# Mutating a minibinder against a Rickettsia polysaccharide deacetylase family protein

The target is a polysaccharide deacetylase family protein from Rickettsia, possibly a single domain of it, and the binder is a 65-residue miniprotein.

Target sequence: MKILKIIILGYLLTIVSTSYGSLPNARTIYITSDDGPLPGTKNLINVMLKNKTPITLFMVGLHYDNAKQDVRNFINNARKSPLIDVGNHSYTHAHNHYRYFYHHCSDVIQDLKKNNITLGLKGDHIITRLPGRDVFRPLILKKMIHILQKQKMW

Starting binder: AKLQISEEDFKKLESGEDPPSAFIFSVEDVSFDPSEKVLVYLEDGERFDAVFKRDGDTVRLVPAD

A model of the two together, with the target as the first chain:
């Protein structure tokens, strides 16, 4: 009776201890890069793959279409790895006219839809980072919040 | 593609003074642009800018500036 209680209590404490393992002090981060493909994109991807380090690449559709075919082939092969994600950074990058772009919500939506097709982005978890987000965040939120609520914005 | 790191390693990364070995990368191509900016994005939506800083045949991921 007394020995059996001690064994059961020790077993239960072991179970509780393993339930609280090493995860409470872990941080989840994402390393991300914008504006690709650019001349450095292949080398960045190769460095991340060699070092087994995940990265998310928010790509501009015009940059992708203007890249050489071997660069596009490289990217499409690399993104088969669980280490490499590709997200939407708009097709035009607003032509760098962010204030005009964000005052025309239908243009933003059409631009993002075109880039989804261009980059082959599908499904319910298309991750998106809008161009000029840091500087134009108040304008984006004011003009786009009801439309952007259905996308995973980063 | 998410990365789980210890709180200690995150603090080292954020400080930039002693980057953890997980953020010291071997480079194969000397043409790699060390000024390429990346964003370290946190689960809670906060983020900070980081850059690759070259040191010989390695690059380190450190806070920008």
């Amino acid at each position: 009776m007394k020995i059996l209680k001690i064994i059961i209590l020790g077993y239960l404490l072991t179970i509780v201890s393993t339930s609280y393992g090493s995860l409470p002090n872990a941080r989840t981060i994402y390393i991300t890069s914008d504006d690709g493909p650019l001349p450095g994109t292949k080398n960045l991807i190769n460095v991340m793959l060699k070092n087994k380090t995940p990265i998310t690449l928010f790509m501009v559709g015009l940059h992708y279409d203007n890249a050489k075919q071997d660069v596009r082939n490289f990217i499409n092969n690399a993104r088969k790895s669980p280490l490499i994600d590709v997200g939407n950074h708009s097709y035009t990058h607003a032509h760098n006219h962010y204030r005009y772009f964000y005052h025309h919500c239908s243009d933003v939506i059409q631009d993002l839809k075109k880039n989804n097709i261009t980059l082959g982005l599908k499904g319910d978890h298309i991750i998106t980072r809008l161009p000029g987000r840091d500087v134009f965040r108040p304008l984006i939120l004011k003009k786009m919040i009801h439309i952007l609520q259905k996308q995973k914005m980063w | 593609a998410k990365l789980q790191i210890s709180e200690e390693d995150f603090k080292k990364l954020e400080s930039g003074e002693d980057p953890p070995s997980a953020f010291i990368f071997s480079v194969e191509d000397v043409s790699f642009d060390p000024s390429e900016k990346v964003l370290v994005y946190l689960e809670d939506g906060e983020r900070f800018d980081a850059v690759f800083k070259r040191d010989g045949d390695t690059v380190r991921l450190v806070p920008a500036d």

The starting binder pairs with the target strand running from Arg27 to Ser33, making backbone hydrogen bonds through its own Leu3, Ile5, Leu39 and Tyr41. Binder Phe25, Val27 and Phe32 rest against a neighboring target helix, around Val47. All structures and binding outcomes here are computer predictions, not measurements.

Each round mutates the best design so far, called the reference, and is compared with it.

## Round 1: Glu28→Ser and Pro34→Ala

The predicted verdict on Glu28→Ser with Pro34→Ala is a loss. Binder Glu28, in a loop, forms a salt bridge with target Lys50, whereas serine holds no steady contact. Binder position 34 has no lasting contact before or after. Losing the Lys50 contact or loosening a loop by removing proline could each contribute, and this pair cannot separate them. The starting design remains the reference.

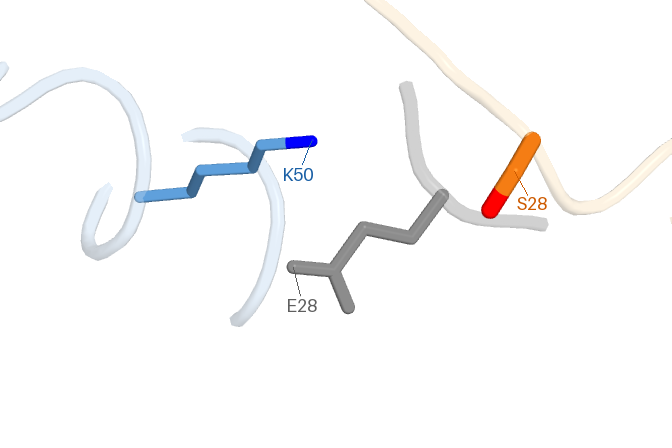
Glu28→Ser near target Lys50, with the old side chain in gray, the new one in orange and target residues in blue. Throughout, dashed lines are the polar contacts of just the one model drawn; the text counts only contacts that most of the models share.

## Round 2: Phe25→Ile, Ser26→Asn and Glu36→Asp

In a word, the prediction for Phe25→Ile, Ser26→Asn and Glu36→Asp is worse. On the binder's second strand, Phe25 lies against target Val47, Asn51 and Thr53, and the smaller isoleucine no longer reaches Thr53. Binder Asn26 keeps the backbone hydrogen bond to target Asn51, while Asp36, shorter than glutamate, loses a hydrogen bond to target Ser33. Reduced reach is a plausible cause, and the set is dropped.

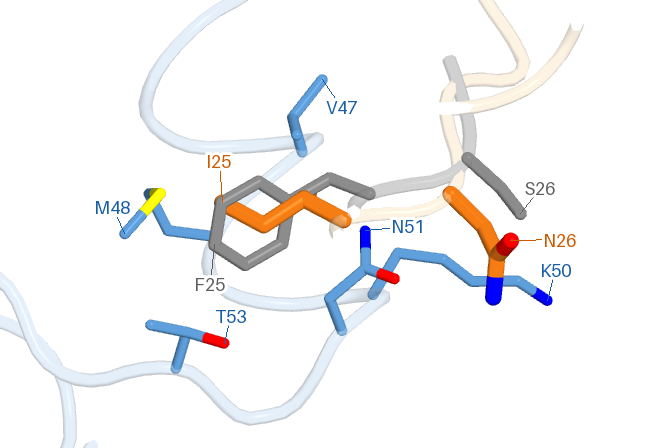
Phe25→Ile and Ser26→Asn beside target Val47, Met48, Lys50, Asn51 and Thr53.

## Round 3: Leu3→Asp

Per the model, Leu3→Asp probably lowers affinity. Binder Leu3 pairs its backbone with target Ile29 and nestles against both Ile29 and Pro54. With aspartate, the model cannot place the binder reliably, so the new contacts are unknown. Burying a charge against nonpolar groups is costly, which likely explains the result. Leucine stays.

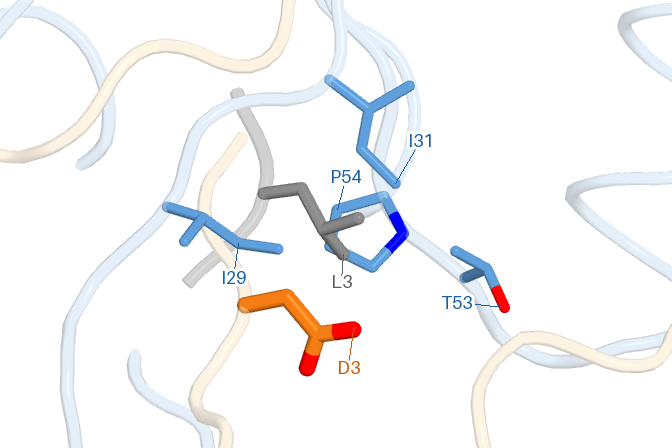
Leu3→Asp among target Ile29, Ile31, Thr53 and Pro54.

## Round 4: Ser26→His, Asp29→Arg and Leu39→Phe

With Ser26→His, Asp29→Arg and Leu39→Phe, binding is expected to fall below the reference. Binder His26 retains the backbone bond to target Asn51. Binder Asp29 only grazed target Asn43, and arginine finds no steady partner. Binder Phe39 keeps its backbone bonds to target Thr32 and adds contact with Asp34, but binder Glu28 loses its hold on target Lys50. No single mutation can be blamed, and none is kept.

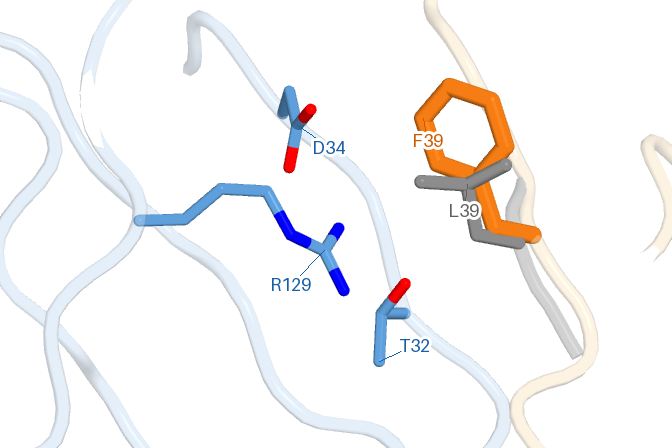
Leu39→Phe near target Thr32, Asp34 and Arg129.

## Round 5: Ser6→Leu

For Ser6→Leu, the computed verdict is neutral. At the end of the binder's first strand, serine skims target Asn25 and Ala26, and leucine merely extends that light touch to Pro24. A hydrophobic side chain probably earns little where it cannot be buried. The reference is unchanged.

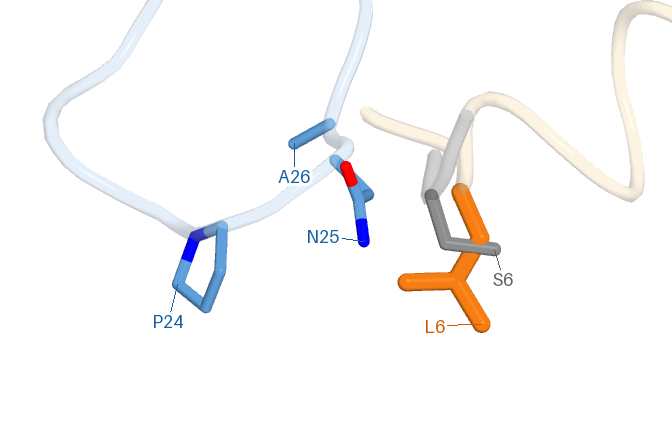
Ser6→Leu beside target Pro24, Asn25 and Ala26.

## Round 6: Leu39→Thr

Summed up briefly, Leu39→Thr is predicted to be far better. Both residues make the same backbone hydrogen bonds from the binder's third strand to target Thr32, so the contacts do not explain the gain. Threonine branches close to the backbone and favors strands, and a small, neutral, polar group may suit a spot near target Asp34 and Arg129. This variant becomes the reference.

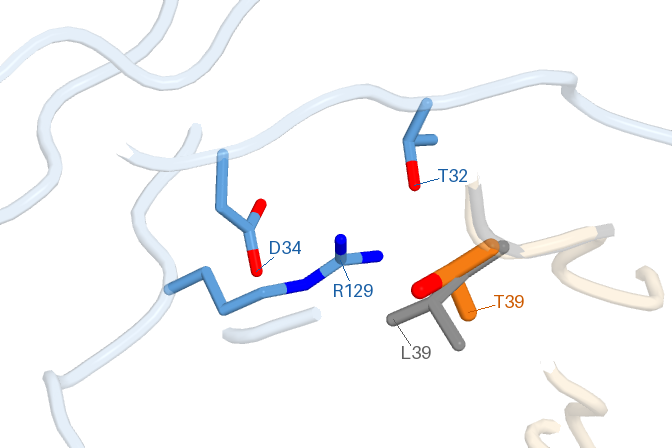
Leu39→Thr near target Thr32, Asp34 and Arg129.

## Round 7: Glu28→Lys and Tyr41→Glu

The model suggests that Glu28→Lys with Tyr41→Glu boosts affinity. Binder Tyr41 lay against target Tyr30 and Trp154. Glutamate gives up that packing, keeps the backbone pairing with Tyr30, and forms salt bridges with target Arg129 and Arg133. Binder Lys28 trades the salt bridge to target Lys50 for a backbone hydrogen bond.

Matching an acid to two arginines is an attractive explanation, though neither mutation is tested alone. The result also shows that the Lys50 salt bridge is not indispensable. Both mutations enter the reference.

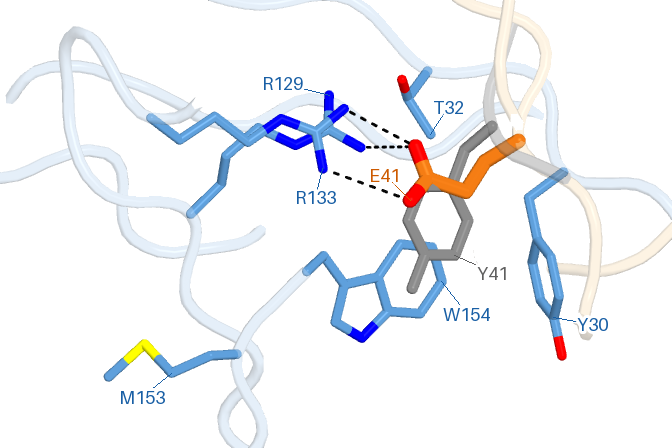
Tyr41→Glu among target Tyr30, Thr32, Arg129, Arg133, Met153 and Trp154.

## Round 8: Ile5→Val, Ser6→Tyr and Phe32→Arg

Once Ile5→Val, Ser6→Tyr and Phe32→Arg are introduced, predicted binding decreases. Binder Val5 still pairs with target Arg27 and touches Ile29, and Tyr6 only brushes the target. Binder Phe32 covered target Asn43, Leu44 and Val47, whereas arginine offers just a backbone hydrogen bond to Asn43.

Binder Pro34 now contacts target Leu44 and Val47, suggesting a rearrangement. Removing the ring from this hydrophobic patch is the likeliest cost, though it is not isolated. The reference stands.

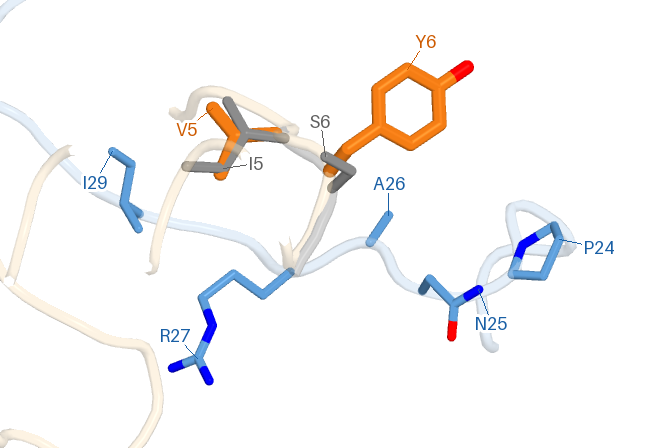
Ile5→Val and Ser6→Tyr near target Pro24, Asn25, Ala26, Arg27 and Ile29, with the old binder laid onto the new pose.

## Round 9: Ile5→Trp, Phe10→Gln and Glu43→Gln

The modelled verdict on Ile5→Trp, Phe10→Gln and Glu43→Gln is a large loss. Binder Trp5 adds packing against target Arg27, and binder Gln43 adds hydrogen bonds to target Thr28. In the binder's helix, Phe10 touched target Arg27 and Ile29, but glutamine reaches only Arg27.

Nearby, binder Glu7 loses its salt bridge to target Arg27 and its backbone bond to Asn25. A bulky ring and a newly polar neighbor may together unsettle this corner. All three mutations are discarded.

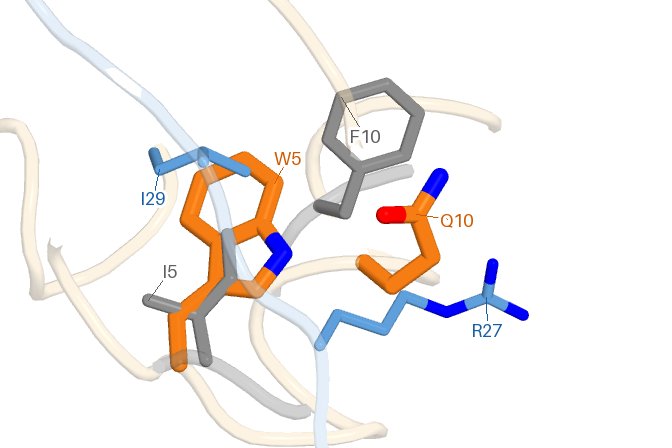
Ile5→Trp and Phe10→Gln beside target Arg27 and Ile29.

## Round 10: Val27→Thr

One word covers the prediction for Val27→Thr: neutral. Binder Val27 sits in a loop against target Val47. Threonine, similar in shape but with a hydroxyl in place of a methyl, makes only glancing contact, so this packing seems to contribute little. Valine is retained.

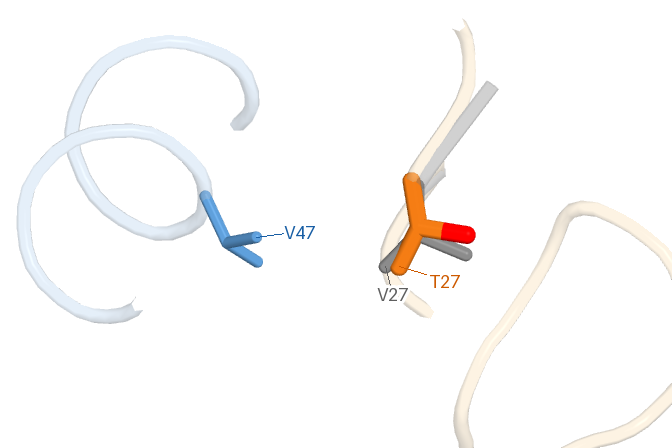
Val27→Thr next to target Val47.

## Round 11: Val38→Ala

According to the model, Val38→Ala probably weakens binding. Val38, on the binder's third strand, presses against target Ile31, while alanine scarcely reaches Ile31 or Thr32. Binder Leu61 picks up contact with target Ile31, and binder Lys37 gains a backbone bond to target Ser33, but these apparently do not compensate. Trimming valine likely leaves a gap and weakens the strand, and the mutation is set aside.

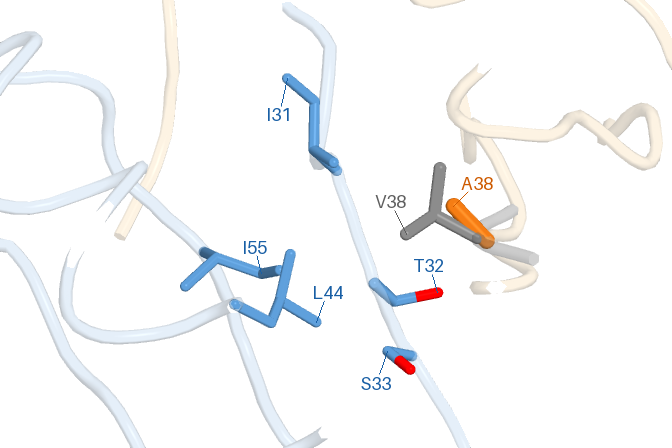
Val38→Ala among target Ile31, Thr32, Ser33, Leu44 and Ile55.

## Round 12: Phe10→Leu, Ser26→Asn and Ser31→Asp

With Phe10→Leu, Ser26→Asn and Ser31→Asp in place, binding is expected to rise above the reference. Binder Leu10 keeps contact with target Arg27 but lets go of Ile29. Binder Asn26 adds packing against target Lys50 while preserving the backbone bond to Asn51, and Asp31 keeps serine's backbone bond to target Asn43. Elsewhere, binder Glu43 gains backbone pairing with target Thr28.

Credit cannot be divided, especially since Asn26 also appeared in the weaker variant of round 2. Because Leu10 and Gln10 both leave target Ile29, that lost contact alone is unlikely to explain round 9. All three mutations are carried forward.

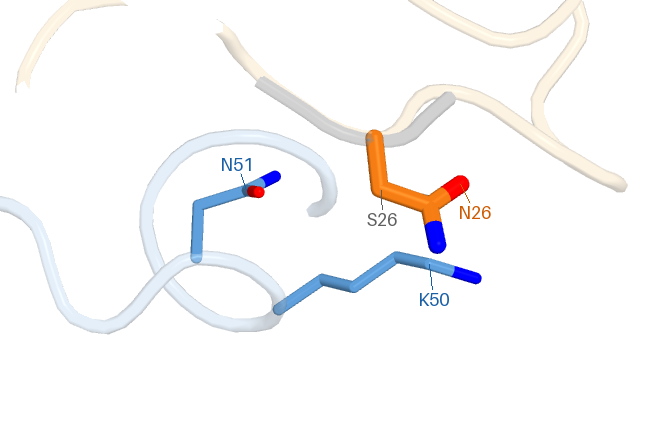
Ser26→Asn beside target Lys50 and Asn51.

## Round 13: Glu43→Ile

For Glu43→Ile, the model's verdict is a loss. Both residues at this binder loop position pair with the backbone of target Thr28 and lie against it, so the contacts offer no explanation. The loop may simply prefer a more flexible side chain. Glutamate stays.

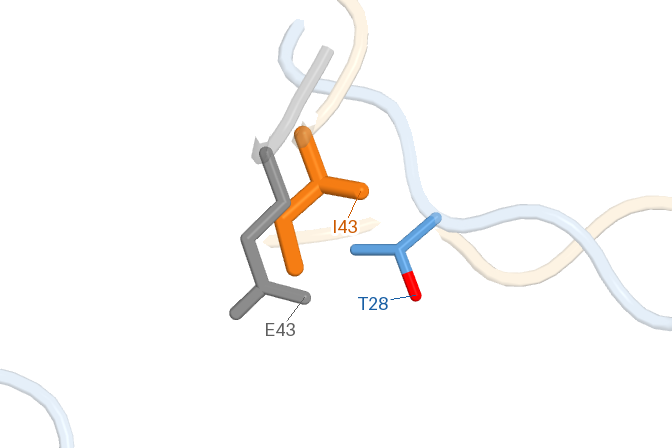
Glu43→Ile next to target Thr28.

## Round 14: Gln4→Ser and Thr39→Asp

Put in a word, the forecast for Gln4→Ser with Thr39→Asp is worse. Binder Gln4 hydrogen-bonds to target Thr28, a bond the shorter serine loses. Binder Asp39 keeps backbone pairing with target Thr32 and gains a salt bridge to Arg129, but it also sits close to the like-charged Asp34. Repulsion, aspartate's poor fit in strands or the lost glutamine bond could outweigh the new bridge. Neither mutation is kept.

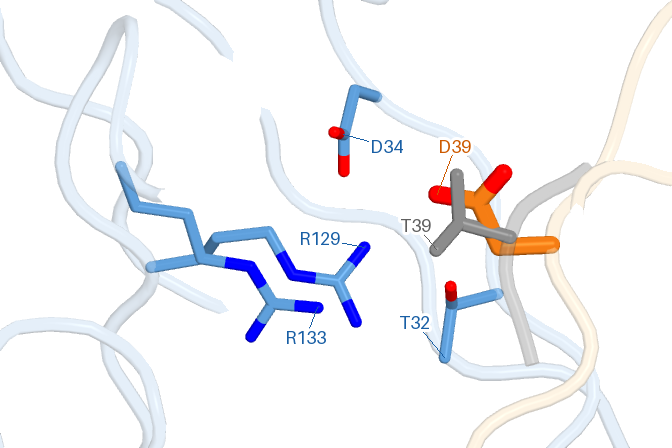
Thr39→Asp near target Thr32, Asp34, Arg129 and Arg133.

## Round 15: Leu3→Phe and Gln4→His

Per the model, Leu3→Phe with Gln4→His probably leaves affinity about the same. Binder Phe3 keeps leucine's contacts with target Ile29 and Pro54 and also reaches Ile31 and Thr53. Binder His4 preserves the hydrogen bond to target Thr28 and leans against it. Alongside round 3, this suggests that position 3 needs hydrophobic character more than extra size. The reference holds.

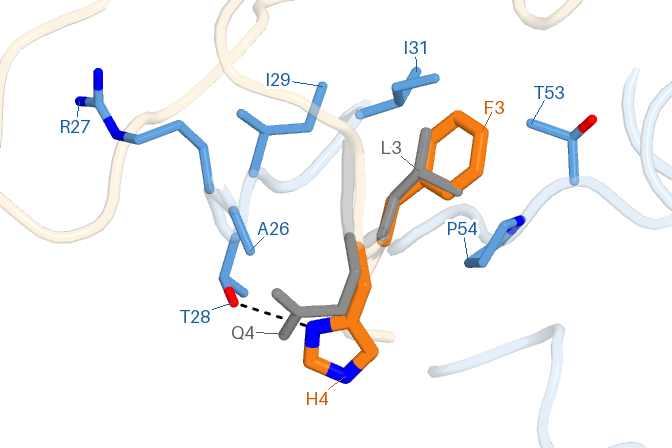
Leu3→Phe and Gln4→His among target Ala26, Arg27, Thr28, Ile29, Ile31, Thr53 and Pro54.

## Round 16: Lys2→Glu and Phe25→Pro

Once Lys2→Glu and Phe25→Pro are made, binding is expected to drop far below the reference. Binder Glu2 keeps lysine's packing against target Thr28 and Tyr30 and adds a hydrogen bond to Tyr30. Binder Pro25 still touches target Val47 and Asn51 but loses Met48 and Thr53, and neighboring binder residues lose contacts too.

Proline has less reach and no backbone NH to support a strand, making it the stronger suspect, though it is not tested alone. The pair is dropped.

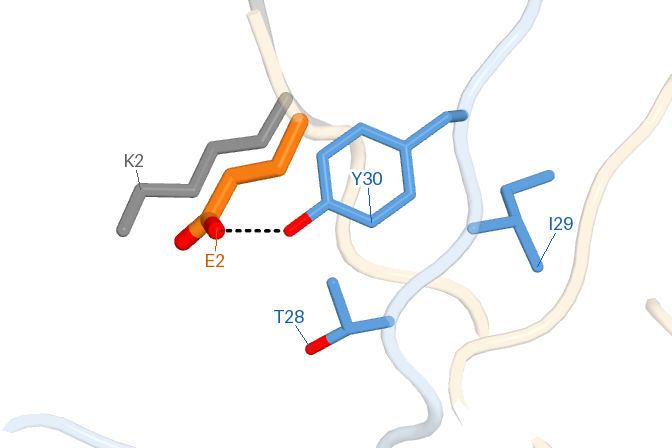
Lys2→Glu beside target Thr28, Ile29 and Tyr30.

## The final design

The best design is the reference from round 12, carrying Phe10→Leu, Ser26→Asn, Glu28→Lys, Ser31→Asp, Leu39→Thr and Tyr41→Glu. It is predicted to bind far better than the start, and its interface is modelled with confidence.

Final binder: AKLQISEEDLKKLESGEDPPSAFIFNVKDVDFDPSEKVTVELEDGERFDAVFKRDGDTVRLVPAD

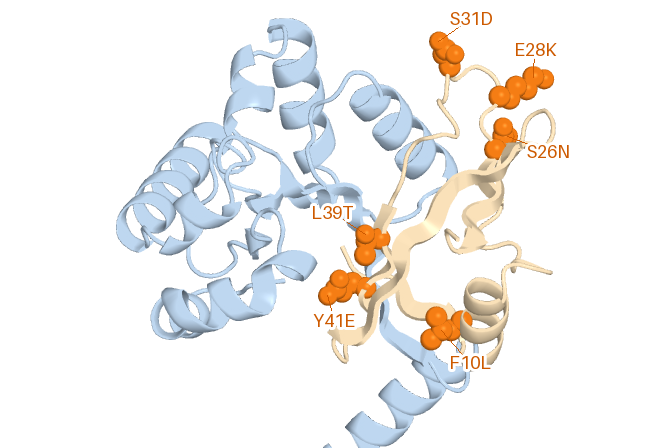
The whole final complex, with the target in pale blue, the binder in pale orange and side chains that differ from the start as orange spheres.

## What this target wants from a binder

The predictions favor a binder that pairs with the target strand from Arg27 to Thr32, using the backbones of binder positions 3, 5, 39, 41 and 43. Hydrophobic side chains support that pairing, with leucine or phenylalanine at binder position 3 and valine rather than alanine at 38. Phenylalanines at binder positions 25 and 32 appear to suit the target helix around Leu44 and Val47, although their replacements were tested only in combinations.

Among polar residues, the clearest predicted preference is threonine at binder position 39. With less certainty, the predictions also favor glutamate at 41, facing target Arg129 and Arg133, and a side chain at 4 long enough to hydrogen-bond with target Thr28.

They argue against aspartate at binder position 3 and isoleucine at 43, and more tentatively against proline at 25, aspartate at 39, and tryptophan at 5 alongside glutamine at 10. Extra contacts alone are a poor guide: several variants gain them without any predicted benefit, while Leu39→Thr brings a large predicted gain with the same contacts as before.